# A minibinder on the helical face of a zinc ribbon protein

The binder covers a helical strip of a zinc ribbon domain-containing protein from Eubacteriales. The strip runs from isoleucine and leucine side chains at one end, past asparagines, to lysine and arginine at the other. Helices 2 and 3 of the 67-residue binder lie along it, joined by an acidic loop.

Target: MIDKLSDAVYQSMQQIGKKTSEILEVNKLNLSINKRKREIDELYEALGKYVYKYIQQYNNLTREDIDQYFNKIAFLQKDIETLEKLVLSVQNVLHCTHCKVEFDEEISYCPLCGRYIKK

Starting binder: NLRRRLYRILRRARRVSGSPLGQTVIIMAQLTLDYLDDNDDDDDDDAAQVNQVEALADEAIAEAANQ

Folding the sequences together gives this model.
């Protein structure tokens, strides 16, 4: 009796620890995503200021003049995409990219369209 | 402002700091405060983050009240 109760308490504490660890990890990932989004907003602002000042001074602009901004923004957007995938992975959420539906259970193929579901 | 909300959340969560969920809220609120210290402007994503921390605090307090 006592051994069975101790085992049940132990398993419950392990499960609670896993859930709180998941919540914290997701929270850290969300803060990282928000930081990248803010960095992109700063780049938009810097780009706007640069373009306005450059055209005022030289009365022209080419794509090469602003490529550094575009490249930095594209990199950060890819980072955000990766972090968003990590959030789903940490939450153990499976989804079909074709049907855009989420599944709670472990499945290998979408029951709606038959596509393979990556974890 | 969002920092004032987070300090209020911390005070509420410390009342239930004996539970794993209460401890989680405290850590999340601290991390969010550190994040806000690195940024001068609040935006919708920051508000959404604080709303999530507040919802978890409400849950922790409700859990403690049912005991």
């Amino acid at each position: 009796m006592i051994d069975k109760l101790s085992d049940a308490v132990y398993q419950s504490m392990q499960q609670i620890g896993k859930k709180t660890s998941e919540i914290l990890e997701v929270n850290k990932l969300n803060l990282s995503i928000n930081k990248r989004k803010r960095e992109i907003d700063e780049l938009y602002e810097a780009l706007g200021k640069y373009v306005y000042k450059y055209i005022q001074q030289y009365n022209n602009l080419t794509r090469e003049d602003i490529d550094q901004y575009f490249n930095k923004i594209a990199f950060l957007q890819k980072d955000i995409e990766t972090l968003e995938k990590l959030v789903l992975s940490v939450q153990n959420v499976l989804h079909c990219t074709h049907c855009k539906v989420e599944f709670d259970e472990e499945i290998s193929y979408c029951p709606l369209c038959g596509r393979y579901i990556k974890k | 402002n969002l920092r004032r909300r987070l300090y209020r959340i911390l005070r509420r969560a410390r009342r239930v700091s004996g539970s794993p969920l209460g401890q989680t809220v405290i850590i999340m609120a601290q991390l969010t405060l550190d994040y806000l210290d690195d940024n001068d402007d609040d935006d919708d994503d920051d508000a959404a983050q604080v709303n999530q921390v507040e919802a978890l605090a409400d849950e922790a307090i409700a859990e403690a009240a049912n005991q």

All structures here are models, so every effect on binding is a prediction rather than a measurement. Each mutant carries one substitution in the binder and is compared with the parent, the best design up to that point.

## The two ends of the strip

P20K replaces a helix 2 proline that packs against target I16. The substitution is computed to be unfavorable, and it is dropped. The mutant cannot be placed reliably on the target, so any explanation is tentative, but a long, charged lysine may be a poor neighbor for isoleucine.

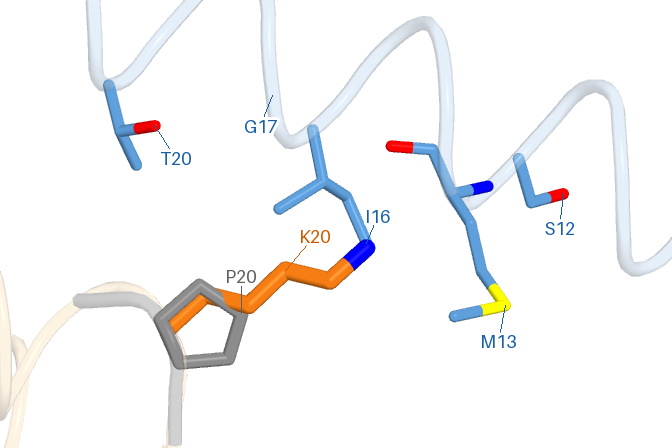
P20K laid onto the parent's pose near target I16 and T20, with the old side chain gray, the new one orange and target residues blue. Only one of the repeated predictions is pictured each time, with dashes for its possible hydrogen bonds; the description keeps to bonds found in a majority of the models.

In the loop, N39Y replaces an asparagine that hydrogen-bonds to target R38 and rests against it. This is computed to be strongly favorable, and the mutant becomes the parent. Tyrosine keeps the packing without the hydrogen bond. Target R38 gains a hydrogen bond from binder Y35 and a salt bridge with binder D41. The binder's D45 backbone now bonds to target N34, while binder Q49 loses its bond to target N27. Aromatic rings pair well with arginine, and this one may help settle the loop around it.

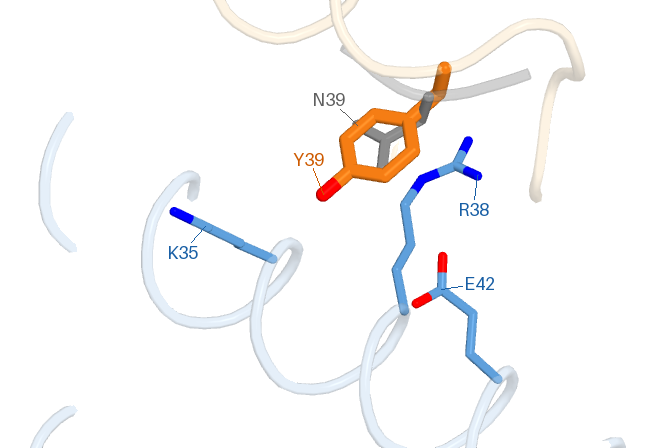
N39Y beside target K35, R38 and E42.

## The face of helix 3

Q52F changes a glutamine that only grazes target N30. The result is computed to be favorable, and F52 is carried forward. Its ring lies against target V26 and N27. Binder Q49 now hydrogen-bonds to target N27 and N30, and binder T32 meets target L31. The ring probably covers surface that glutamine leaves unused.

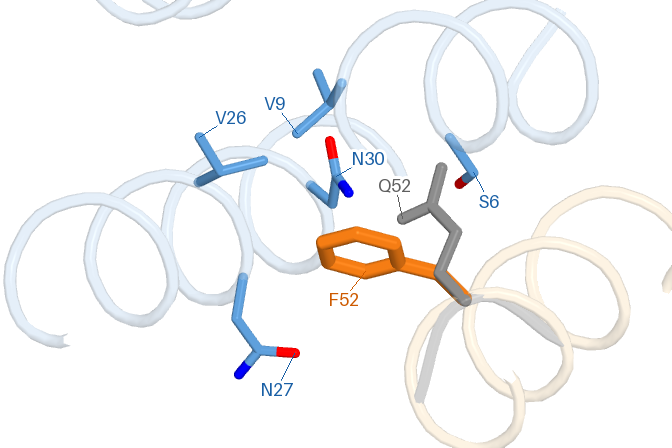
Q52F near target V26, N27 and N30, with the old binder laid onto the new pose.

One turn along, L56F replaces a leucine that packs on target I23. This mutant is computed to be favorable and takes over as parent. F56 keeps the contact, and binder F52 now reaches target I23 too, although binder D46 loses a hydrogen bond to target N34. The neighboring rings likely enclose the isoleucine more fully.

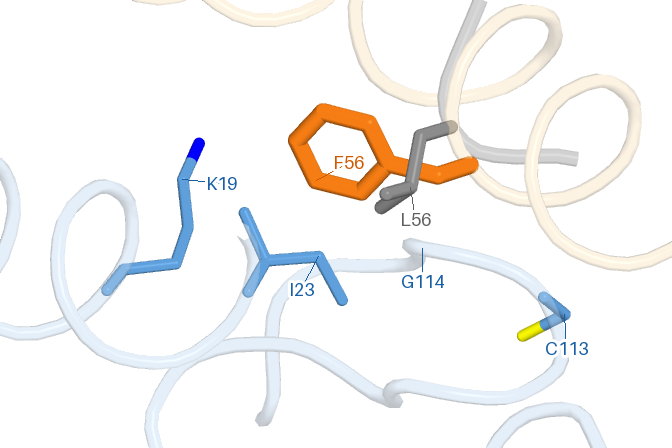
L56F near target K19 and I23, with the old binder laid onto the new pose.

## Helix 2 and the edge of helix 3

Binder T24 sits against target T20 and L24, and T24H gives it an imidazole ring. The change is computed to be unfavorable, so threonine stays. Histidine touches the same residues, which leaves the loss unexplained by contacts alone. A compact side chain may simply fit better.

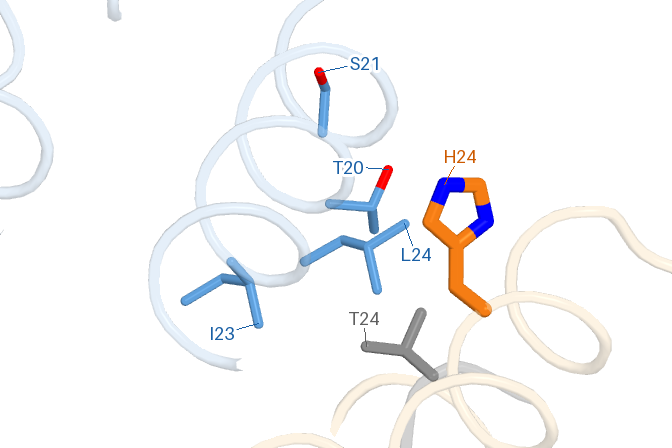
T24H beside target T20, I23 and L24.

I27Y enlarges a helix 2 residue that leans on target L24. The effect is computed to be neutral, and the parent stands. Tyrosine keeps that contact and extends to target K28, so the position appears to have room for a ring without benefiting from one.

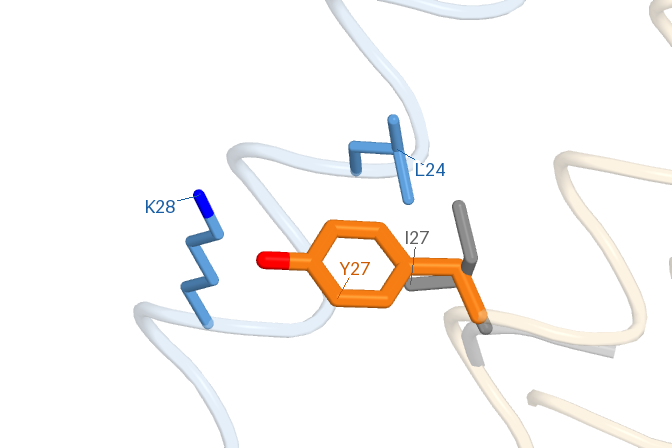
I27Y beside target L24 and K28.

E59R reverses the charge of a helix 3 glutamate that has no lasting contact with the target. It too is computed to be neutral and is not kept. Arginine finds no steady partner either, and the bond from binder Y35 to target R38 disappears. Position 59 probably lies too far out for its charge to matter much.

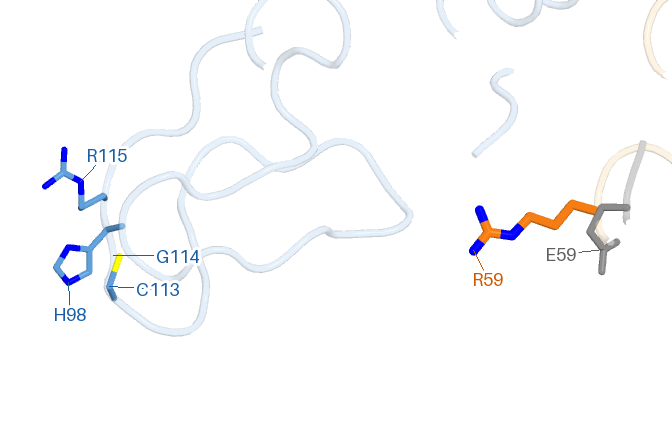
E59R with target H98, C113, G114 and R115.

M28Y replaces the helix 2 methionine that lies against target I23 and N27. It is computed to be strongly unfavorable, and methionine is retained. Modeling yields no trustworthy arrangement of the complex. One possible reason is that a rigid ring cannot follow the path of the slender, flexible methionine.

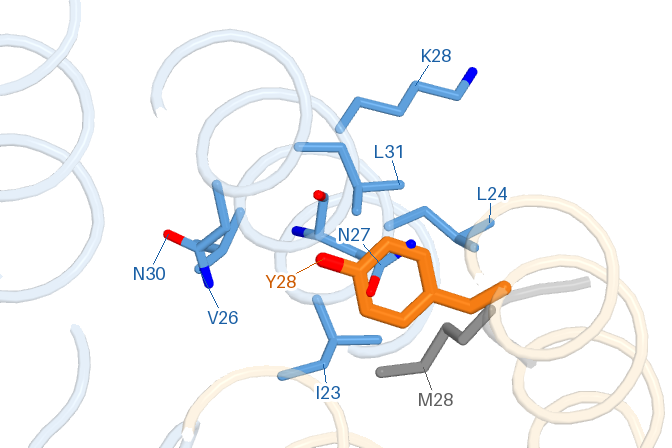
M28Y laid onto the parent's pose near target I23, L24 and N27.

## The loop and the helices around it

D41E lengthens a loop aspartate that holds target R38 through a backbone hydrogen bond and a salt bridge. The mutant is computed to be no more or less favorable, so D41 remains. Glutamate keeps the backbone bond but loses the salt bridge. Binder D43 and D46 also pair with this arginine, which may make that bridge dispensable.

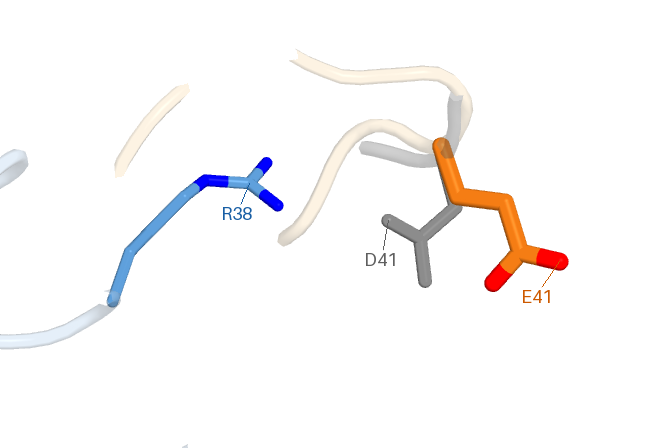
D41E beside target R38.

E59I puts a branched hydrocarbon in place of the unpartnered glutamate. The effect is computed to be neutral, and the parent is unchanged. Isoleucine makes no steady contact, so it presumably has little to bury against. Binder D46 regains its bond to target N34, while packing is lost between binder T24 and target L24 and between binder F52 and target I23.

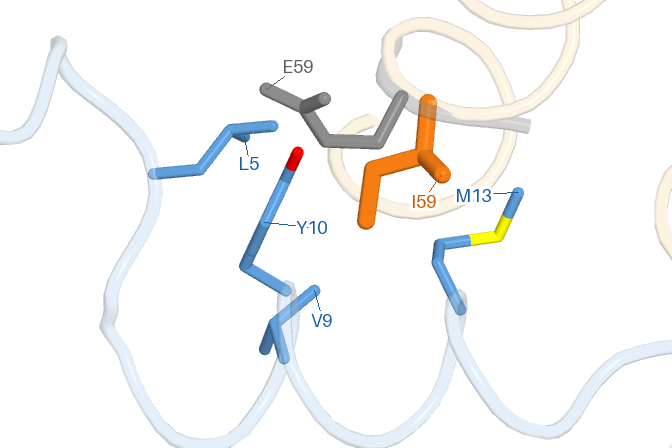
E59I with target L5, V9, Y10 and M13, the old binder laid onto the new pose.

M28L exchanges the methionine on target I23 and N27 for a hydrophobic residue of similar size. This substitution is computed to be highly unfavorable and is discarded. Leucine still touches both residues and adds target L24. Binder E59 gains a salt bridge with target K19, while binder L31 comes off target K28. These shifts hardly explain so large a loss. Together with the tyrosine mutant, the result suggests that the site needs a flexible, unbranched chain.

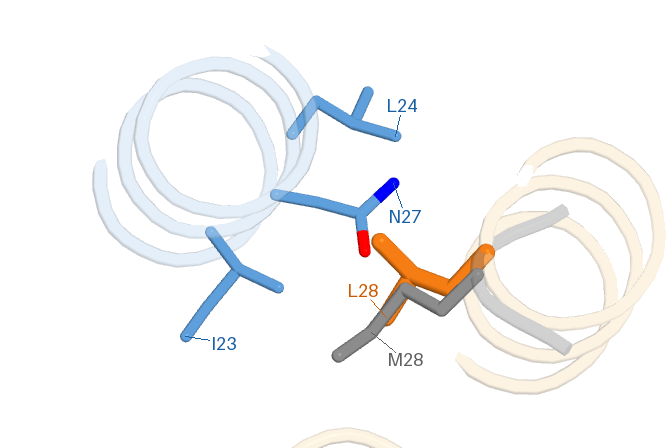
M28L beside target I23, L24 and N27.

E59N swaps the free glutamate for a shorter, uncharged amide. It is computed to make no real difference, and E59 stays. Asparagine also forms no stable contact, consistent with a position outside the interface.

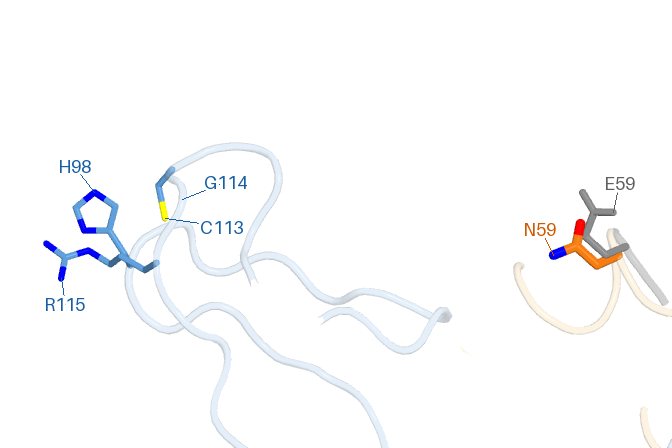
E59N with target H98, C113, G114 and R115.

## Side chains along helices 2 and 3

F52H alters the ring that spans target I23, V26 and N27. The outcome is computed to be unfavorable, so phenylalanine is kept. Histidine has no persistent contact with the target, and binder Q49 loses its bond to target N30. Since glutamine also fares worse here, the site seems to reward a large nonpolar surface.

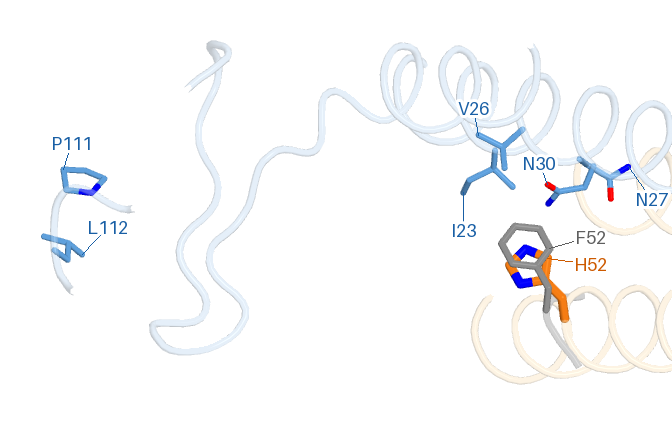
F52H near target I23, V26, N27 and N30.

Binder D45, in helix 3, forms a salt bridge with target K37 and a backbone hydrogen bond with target N34. D45A removes its carboxylate. The change is computed to be neutral and is not adopted. The backbone bond survives and the salt bridge goes. Binder D46 gains a bond to target N34, while binder Y35 loses its bond to target R38. Exposed salt bridges often contribute little because water competes for both charges, which may apply here.

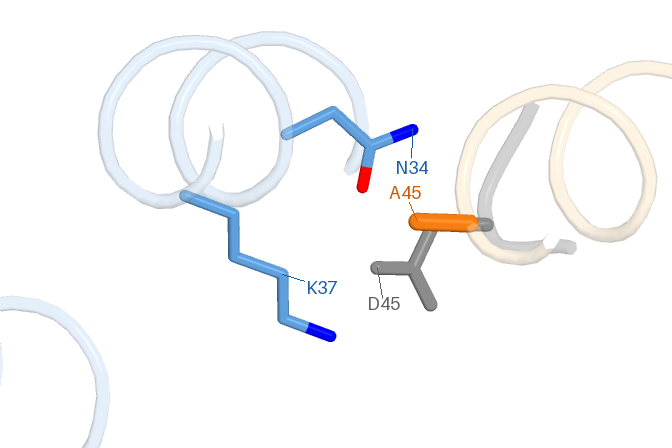
D45A beside target N34 and K37.

L31S shrinks the helix 2 leucine that rests on target K28. The mutant is computed to be about as favorable as the parent, which stays in place. Serine gives up the packing and hydrogen-bonds to target N27, so one interaction may offset the other.

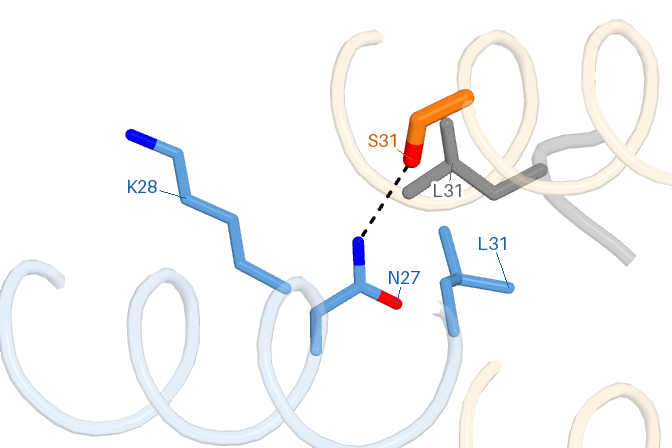
L31S beside target N27, K28 and L31.

E59Q removes the charge of the unengaged glutamate while preserving its length. The effect is computed to be neutral, and it is not carried forward. Glutamine just brushes target K19, which forms a salt bridge with binder E63. Like the other residues tried at 59, it seems too peripheral to matter.

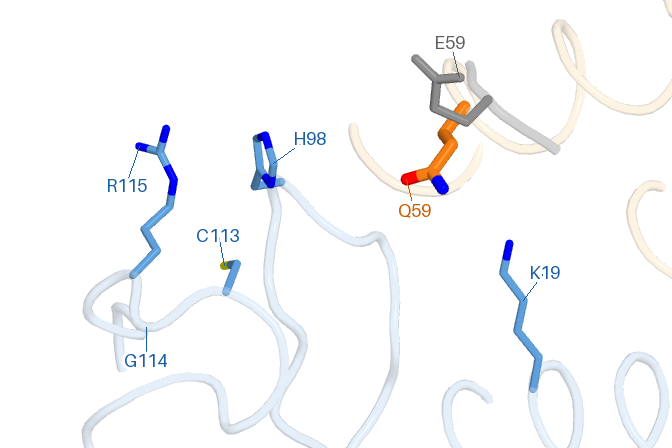
E59Q with target K19, H98, C113, G114 and R115.

## What the surface asks of a binder

The best design is N39Y/Q52F/L56F. It is computed to be far more favorable than the starting binder, and its interface is modeled with confidence.

Final binder: NLRRRLYRILRRARRVSGSPLGQTVIIMAQLTLDYLDDYDDDDDDDAAQVNFVEAFADEAIAEAANQ

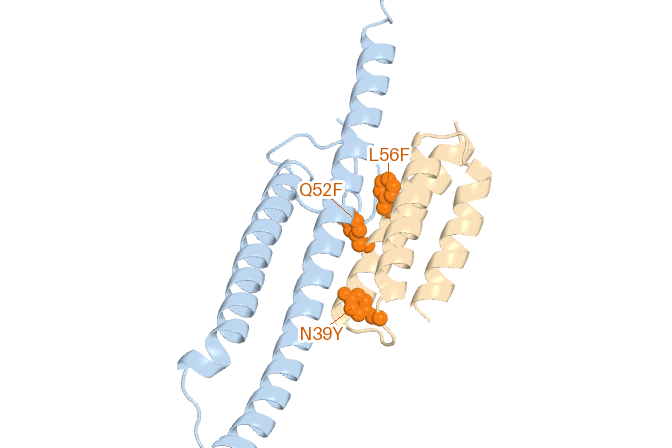
The final complex, with the target pale blue, the binder pale orange and the side chains that differ from the start as orange spheres.

The predictions favor a nonpolar cluster around target I23, built from binder M28, F52 and F56. At the basic end, they favor tyrosine at binder position 39 against target R38, supported by binder Y35 and nearby aspartates. Between these regions, binder Q49 hydrogen-bonds to target N27 and N30, although Q49 and Y35 are never varied themselves.

Binder positions 27, 31, 41, 45 and 59 tolerate the substitutions tried, with no predicted gain. The models argue against lysine for binder P20, histidine for T24 or F52, and above all tyrosine or leucine for M28, where even a similar hydrophobic side chain is predicted to weaken binding sharply.